An antibody Fv against the peptidase S59 domain of Nup98-Nup96

Our starting design is an antibody Fv that lies across the helices and neighbouring strands of its target, the peptidase S59 domain of nuclear pore complex protein Nup98-Nup96 from Dictyostelium discoideum. Every structure and binding outcome here is a computational estimate, and none has been measured.

The target: RDGYQCVPSIKELSKKTDKELSSVQGFTISRDGCGSIYFPGSTNLVALDLDDIVDIEPREVSVYKDEETKPEIGYGLNRDAVVTLENCWPKNKNGEVVKEDGTILDKYENALKKVSAKSDCGFVSYSRSNGTWVFTVKHF

The starting design: VH: QVQLQESGPGLVKPSQTLSLTCSFSGFSFRSVLQGVGWIRQPSGKGLEWLAHISANGAKYYNPSLKSRLTISKDTSKNQVSLKITSVTAADTAVYFCARTSSPTGVLDSWGQGTLVTVSS VL: DIQMTQSTSSLSASVGDRVTITCRASQSVGDDLNWYQQKPGKAVKLLIYWDDWLESGVPSRFSGSGSGTDYTLTISSLQQEDFATYFCQQDYSTPSTFGQGTKLEIK

Here is the predicted structure of the unmutated complex.
Amino acid sequence: RDGYQCVPSIKELSKKTDKELSSVQGFTISRDGCGSIYFPGSTNLVALDLDDIVDIEPREVSVYKDEETKPEIGYGLNRDAVVTLENCWPKNKNGEVVKEDGTILDKYENALKKVSAKSDCGFVSYSRSNGTWVFTVKHF
Amino acid sequence: QVQLQESGPGLVKPSQTLSLTCSFSGFSFRSVLQGVGWIRQPSGKGLEWLAHISANGAKYYNPSLKSRLTISKDTSKNQVSLKITSVTAADTAVYFCARTSSPTGVLDSWGQGTLVTVSS
Amino acid sequence: DIQMTQSTSSLSASVGDRVTITCRASQSVGDDLNWYQQKPGKAVKLLIYWDDWLESGVPSRFSGSGSGTDYTLTISSLQQEDFATYFCQQDYSTPSTFGQGTKLEIK
Repeated sequence: RDGYQCVPSIKELSKKTDKELSSVQGFTISRDGCGSIYFPGSTNLVALDLDDIVDIEPREVSVYKDEETKPEIGYGLNRDAVVTLENCWPKNKNGEVVKEDGTILDKYENALKKVSAKSDCGFVSYSRSNGTWVFTVKHF
Repeated sequence: QVQLQESGPGLVKPSQTLSLTCSFSGFSFRSVLQGVGWIRQPSGKGLEWLAHISANGAKYYNPSLKSRLTISKDTSKNQVSLKITSVTAADTAVYFCARTSSPTGVLDSWGQGTLVTVSS
Repeated sequence: DIQMTQSTSSLSASVGDRVTITCRASQSVGDDLNWYQQKPGKAVKLLIYWDDWLESGVPSRFSGSGSGTDYTLTISSLQQEDFATYFCQQDYSTPSTFGQGTKLEIK
């Protein structure tokens, strides 16, 4: 899909056998300007349609859009991962982005921590210099 | 536009299980941090938060009611359900579902509510 | 649990009046304080979050202020459509809790 990238690249993945695809190390999928998902360790990519499974949007991420096709926890991409979302800034009532360090960003960072905890996810960091939000998921 | 609508039995007898369904549209329950919560209001009284479920299935319950509550989701139907076991007259209320906004975590869109009466 | 107290249960005012509604928490809620409007038979409407941030589409006559344990909702010039019950909510700690409500009646 347009604007998406993988590590290993799609070209590198296309050269792998099914056995090699069943154990891809450190698989990462990203979307320019939005963010990335890093899958630590070994990931089984055999027969996965990444364009159908992964959706990375501004300030949100979805893995397995169709619940009926989502595998059990621990299989495919329904596993632990590190999510990085870029350009996460609060907006004022006029729709204007607020980037100035201070009380508003204090409230915003606390909200990111709270919403992560409500989803049983782990808050890692929020960079006030560029609006990068990093959190961990146990599964999707 | 975000819309949520509650449905329930209207009348439930004491000691039975109350089952509620929230049907929604205008947002996807697929984003990993998206959530839906349940809130109730006894007649002429304040609001009481009950439970929350996120898209990945993470669940939180009001500790005072946790032993009687079960929240679940059906993402393919855009539905969230709440069950309350062993109901009494104290469970008579208007029941609301609401979206938990990401990333702010606030209840930014509510349904109109459904009245459930517990009576013998 | 953090208790939220709205000491005034009912308030009467006229169109054009400035109205303040107060809310007190049993402990500091760190500006995790929201305000909601409820009209009979209608969905509850979020007005203000994080103490003083106006939700999109809410008229600018509504404003919030406060800190620590004491918070207020202000309607600068009351309109006919503002007849409703108003609730505060803390979302600082679980369980999230609400005030008992203040019913605003227009004379």

Numbering runs sequentially along each chain, without an antibody scheme. Binder residues are marked heavy or light, and all others belong to the target.

Heavy Val32 and heavy Leu33, in CDR-H1, rest on a hydrophobic patch that includes Val115, Trp133 and Phe135. CDR-H2 sits beside Lys118 and Ser119, while CDR-H3 reaches Tyr108 and Leu112. The light chain sets aspartates and tryptophans against a lysine-rich surface. This design is the running best until a mutant outranks it.

We begin with heavy p.Asn56Leu, heavy p.Tyr60Arg and light p.Trp53Asn, which together rank lower. The leucine cannot make asparagine's hydrogen bond to the Ser119 backbone, and light Asn53 gives up tryptophan's packing on Lys91, Asn92 and Ile104. The arginine still bonds to the Ala117 backbone. The pose also shifts, and we cannot single out a cause.

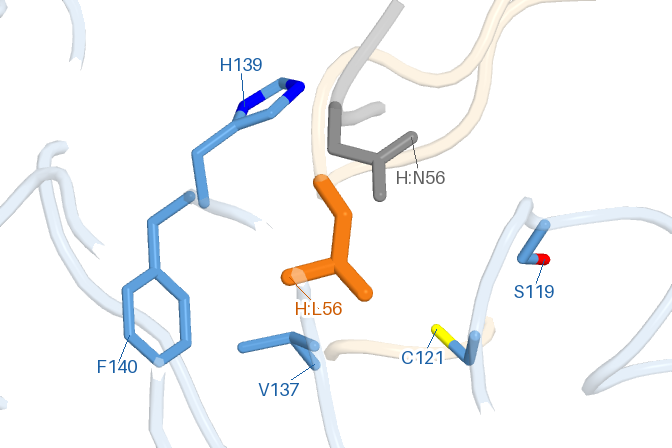
Heavy p.Asn56Leu, with the old side chain gray, the new one orange, and target residues including Ser119, Val137 and Phe140 blue. In every panel, a dashed line is a polar contact in that particular model; the discussion ignores those that don't recur across predictions.

Heavy p.Leu33Gly is a predicted loss. Leucine lies against Val115, Trp133 and Phe135, whereas glycine offers only a backbone hydrogen bond to Ser119. That probably cannot repay the lost hydrophobic packing.

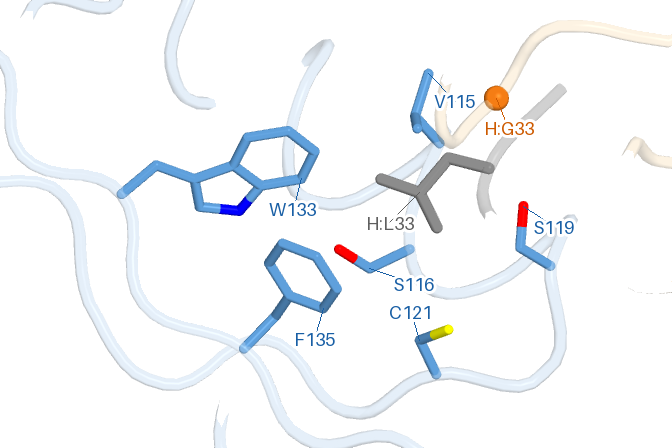
Heavy p.Leu33Gly beside target Val115, Ser119, Trp133 and Phe135.

Light p.Trp53Tyr is predicted to be neutral and is not kept. The smaller ring leaves Lys91 and Asn92, stays on Ile104 and picks up Lys107, so either aromatic seems to serve.

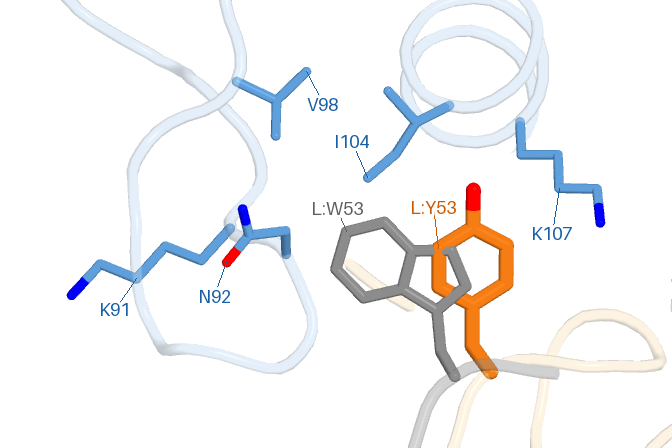
Light p.Trp53Tyr with target Lys91, Asn92, Ile104 and Lys107.

The calculation disfavors light p.Asp91Gln. Aspartate forms salt bridges with both Lys114 and Lys118, and glutamine retains only the hydrogen bond from its backbone to Lys114. Negative charge appears to matter between these lysines.

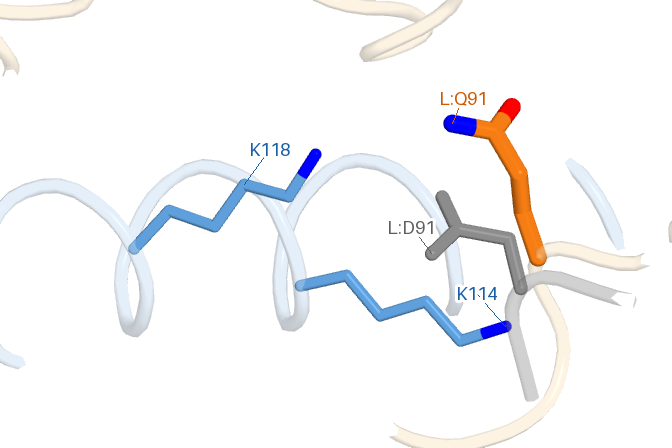
Light p.Asp91Gln with target Lys114 and Lys118.

With heavy p.Val32Glu, the Fv is predicted to bind worse. The backbone pairing with Val61 and the contact with Phe140 survive, and a bond to Ser119 appears, but packing against Val61 and Phe135 goes. A carboxylate is probably a poor match for such nonpolar neighbours.

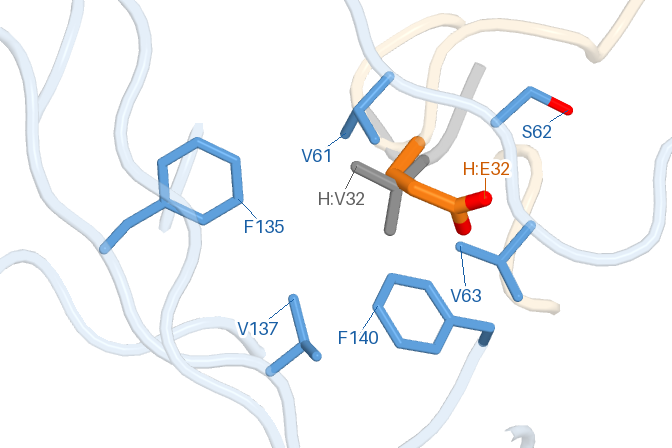
Heavy p.Val32Glu among target Val61, Phe135 and Phe140.

Combining heavy p.Leu33Val, heavy p.Ser101Val and light p.Leu54Gln leaves the ranking about level, and the running best stands. Heavy Val33 reaches the same three hydrophobic partners as leucine. Heavy Val101 loses serine's glancing contact with Val115, and light Gln54 lets go of Lys93. Those two contacts may be dispensable, although opposing effects could cancel.

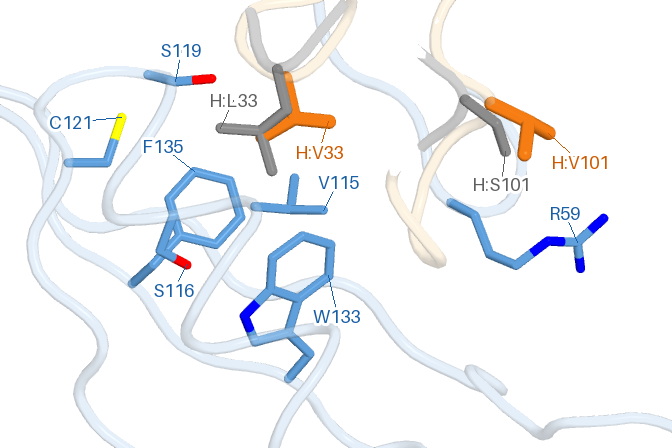
Heavy p.Leu33Val and heavy p.Ser101Val with target Val115, Trp133 and Phe135.

Light p.Asp91Tyr ranks lower. Both salt bridges disappear, and the tyrosine only grazes Lys114. Two quite different uncharged replacements now point to the value of the acid.

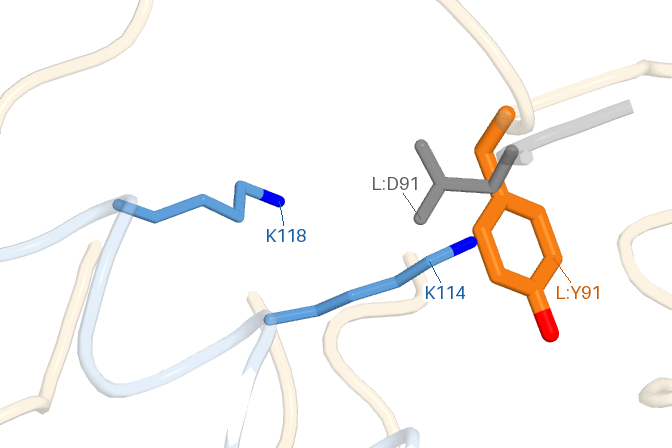
Light p.Asp91Tyr beside target Lys114 and Lys118.

Heavy p.Leu33Trp is predicted to be deleterious. Notice that tryptophan keeps leucine's partners and adds Arg59, Glu60 and Leu85. Nearby, however, heavy Arg30 trades its hold on Ser62 and Lys65 for other contacts. The bulky ring may fit only by rearranging the loop.

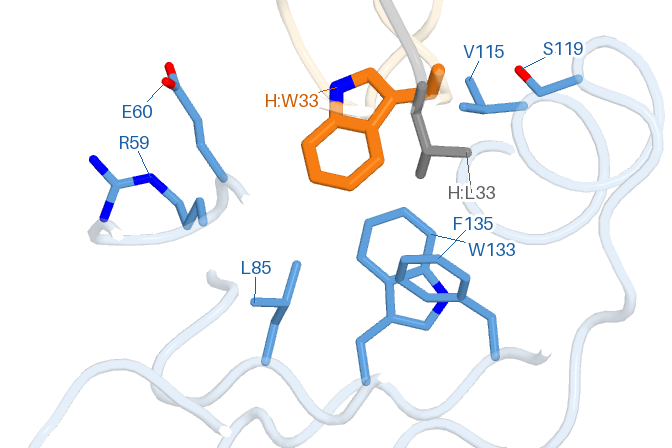
Heavy p.Leu33Trp among target Arg59, Glu60, Leu85, Val115, Trp133 and Phe135.

A mutant carrying heavy p.Leu33Phe, heavy p.Tyr60Arg and light p.Trp53Asn gives a predicted loss. Phenylalanine extends leucine's packing to Ser116, Ser119 and Cys121. Meanwhile, the arginine loses tyrosine's bond to Ala117 and brings positive charge close to Lys118, and the asparagine merely brushes Lys91. Any of the three could contribute.

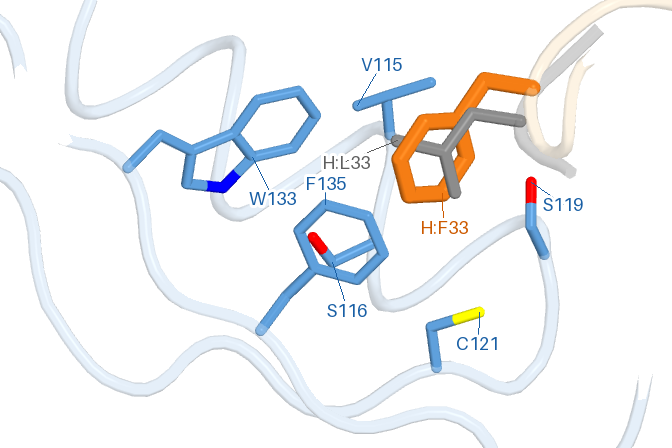
Heavy p.Leu33Phe with target Val115, Ser116, Ser119, Cys121, Trp133 and Phe135.

Heavy p.Ser31Thr, heavy p.Leu33Trp and heavy p.Ala58Ser are jointly disfavored by the calculation. Threonine bonds to the Val61 backbone instead of Glu60, and the new serine bonds to the Ser119 backbone but leaves Asp120. Tryptophan reaches Arg59 and Leu85 while losing Phe135. It is a plausible culprit, having ranked lower alone.

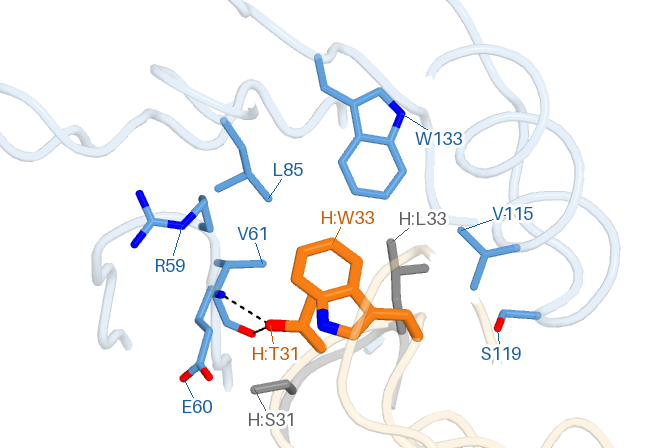
Heavy p.Leu33Trp and heavy p.Ser31Thr near target Arg59, Glu60, Val61 and Trp133.

Next, light p.Asp52Tyr, light p.Trp53Tyr and light p.Asp91Gln together rank lower. Light Tyr53 preserves tryptophan's contacts, but light Tyr52 swaps a salt bridge with Lys107 for packing on Lys93, and light Gln91 again forfeits two bridges. Lost charge pairing is the likely explanation.

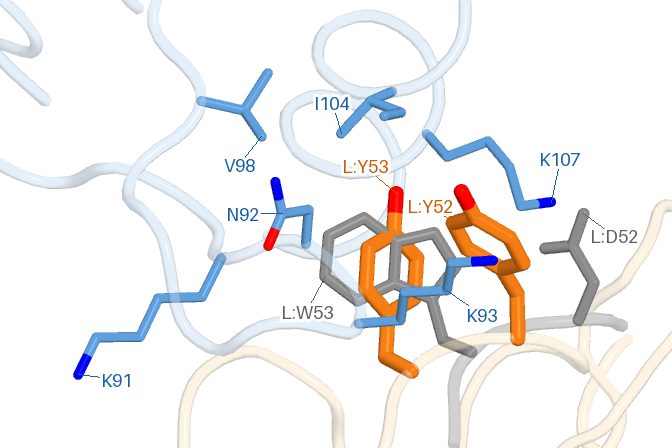
Light p.Trp53Tyr and light p.Asp52Tyr near target Lys91, Lys93, Ile104 and Lys107.

Heavy p.Gly105Ser is a predicted gain and becomes the running best. Serine keeps the hydrogen bond that glycine's backbone makes to Lys118 and adds packing against Lys114 and Lys118. A small side chain seems to fill spare room beside the helix.

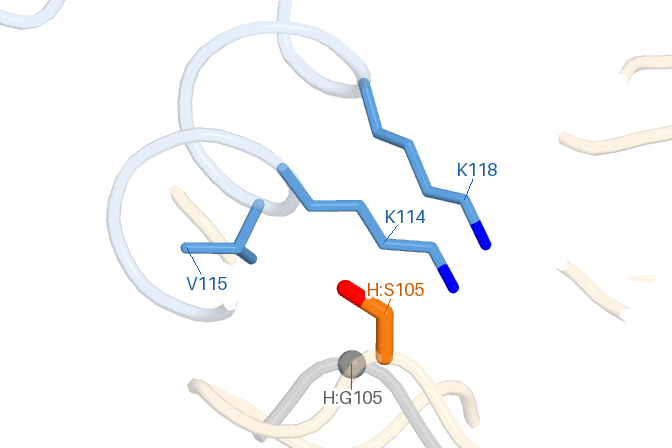
Heavy p.Gly105Ser with target Lys114, Val115 and Lys118.

At the same position, heavy p.Ser105Glu ranks lower, so serine stays. Glutamate gains a salt bridge to Lys118 and touches Val115, but loses the backbone hydrogen bond and the packing on Lys114. Even beside lysines, an acid may cost more in fit than it earns in attraction.

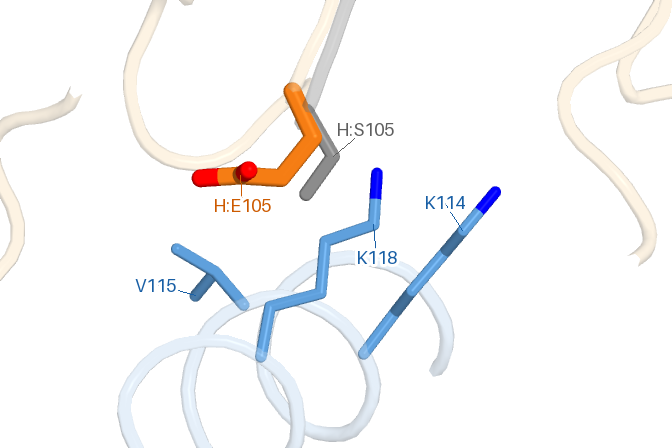
Heavy p.Ser105Glu with target Lys114, Val115 and Lys118.

Heavy p.His52Trp makes little predicted difference and is set aside. Tryptophan rests against Lys118, which histidine hardly reaches in the running best. Elsewhere, heavy Val32 loses its backbone pairing with Val61, perhaps offsetting the added contact.

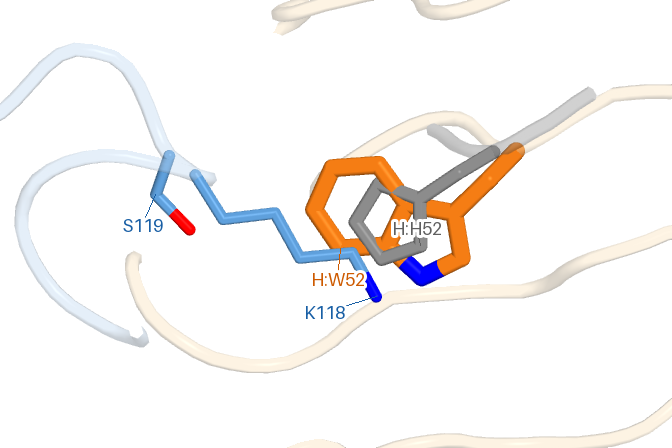
Heavy p.His52Trp beside target Lys118 and Ser119.

For heavy p.Tyr60Ile the prediction is neutral, and tyrosine remains. Isoleucine still leans on Lys118 but cannot bond to the Ala117 backbone, suggesting that this hydrogen bond contributes little.

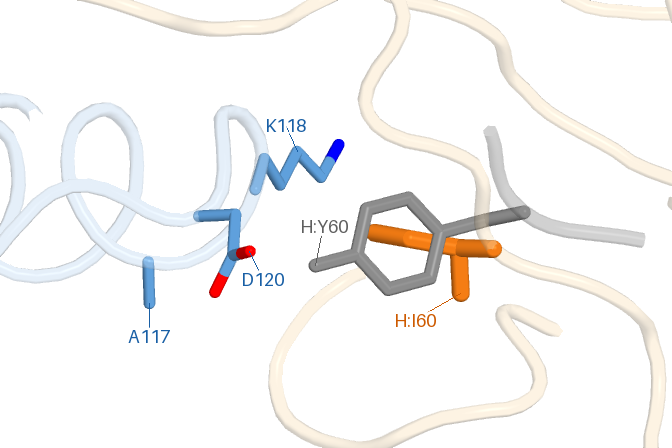
Heavy p.Tyr60Ile with target Ala117, Lys118 and Asp120.

Light p.Asp31Phe is favored by the calculation and joins heavy Ser105 in the running best. The aspartate, which forms a salt bridge with Lys107 in the starting design, by now only rests against it. Phenylalanine touches the same lysine and may cover its hydrocarbon stem better, though the contacts alone do not settle why it helps.

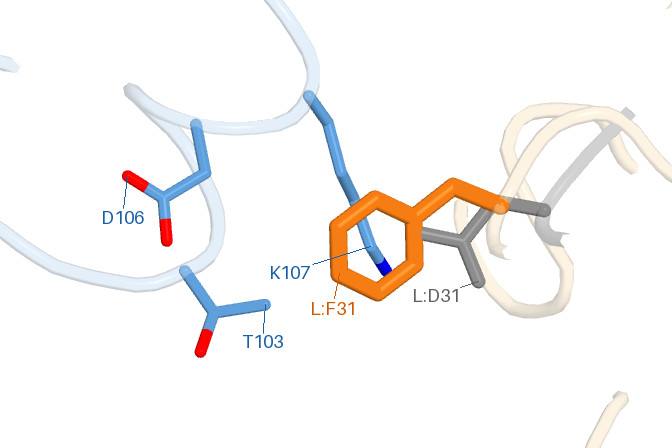
Light p.Asp31Phe near target Thr103, Asp106 and Lys107.

Heavy p.Arg30Thr, heavy p.Gly35Ile and heavy p.Tyr60His together rank higher, and all three are carried forward. Threonine bonds to Ser62 through its side chain where arginine uses its backbone, and still touches Lys65 without bonding to it. Neighbouring heavy Ser31 gains hydrogen bonds to Glu60 and Ser62. Isoleucine reaches Lys118 from a position with no steady contact before, while histidine stays on Lys118 and exchanges the Ala117 bond for one to Asp120. The credit belongs to the combination.

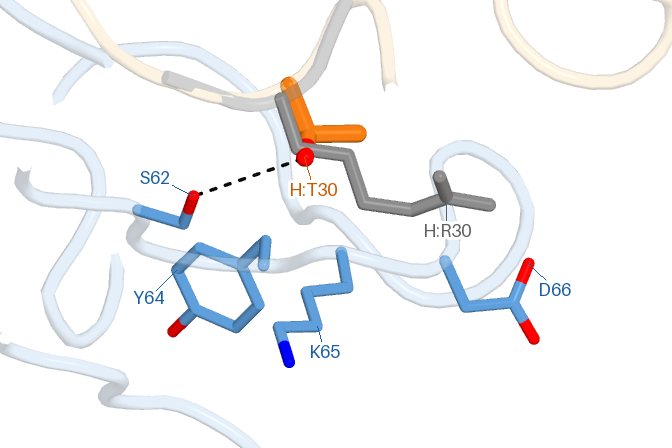
Heavy p.Arg30Thr beside target Ser62, Tyr64, Lys65 and Asp66.

Light p.Trp50Tyr is predicted to bind worse than the running best, so tryptophan stays. Tyrosine holds on to Lys107 and Ala111 but loses Pro90, Ile104 and Tyr108. This site apparently needs the breadth of the double ring.

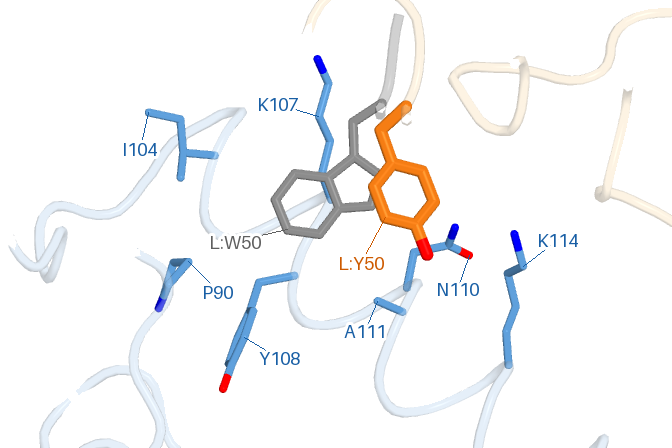
Light p.Trp50Tyr among target Pro90, Ile104, Lys107, Tyr108 and Ala111.

The best design overall therefore carries heavy p.Arg30Thr, p.Gly35Ile, p.Tyr60His and p.Gly105Ser, with light p.Asp31Phe. It ranks far higher than the start, and its interface is predicted with confidence.

Its sequence: VH: QVQLQESGPGLVKPSQTLSLTCSFSGFSFTSVLQIVGWIRQPSGKGLEWLAHISANGAKHYNPSLKSRLTISKDTSKNQVSLKITSVTAADTAVYFCARTSSPTSVLDSWGQGTLVTVSS VL: DIQMTQSTSSLSASVGDRVTITCRASQSVGFDLNWYQQKPGKAVKLLIYWDDWLESGVPSRFSGSGSGTDYTLTISSLQQEDFATYFCQQDYSTPSTFGQGTKLEIK

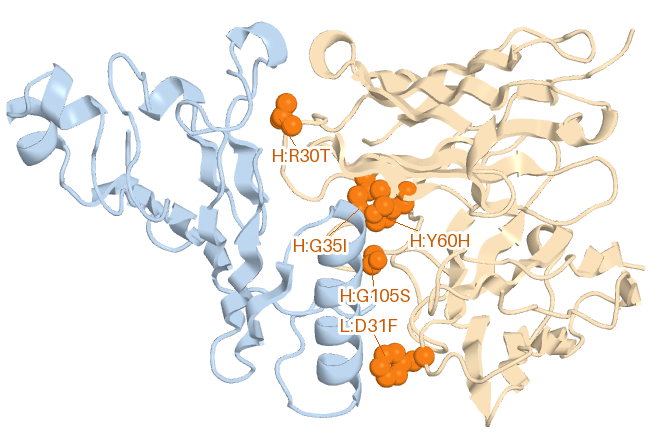
The whole final complex, with the target pale blue, the binder pale orange and side chains that differ from the start as orange spheres.

So what does this target want from a binder? On the patch around Val115, Trp133 and Phe135, the predictions favor moderately sized aliphatic side chains: valine at heavy 32 and leucine, or possibly valine, at heavy 33. At Lys114 and Lys118 they favor aspartate at light 91 for charge pairing and a small serine at heavy 105 for fit. Around Lys107 they favor aromatic surface, with tryptophan at light 50 and phenylalanine at light 31. Heavy Thr30, heavy Ile35 and heavy His60 are favored as a set, while light 53, heavy 52 and heavy 60 tolerate some variety.

The predictions argue against putting an acid at heavy 32 or heavy 105, using glycine or tryptophan at heavy 33, removing the charge at light 91, and shrinking the ring at light 50. In these models, an extra contact or salt bridge seems most useful when it leaves the surrounding fit intact.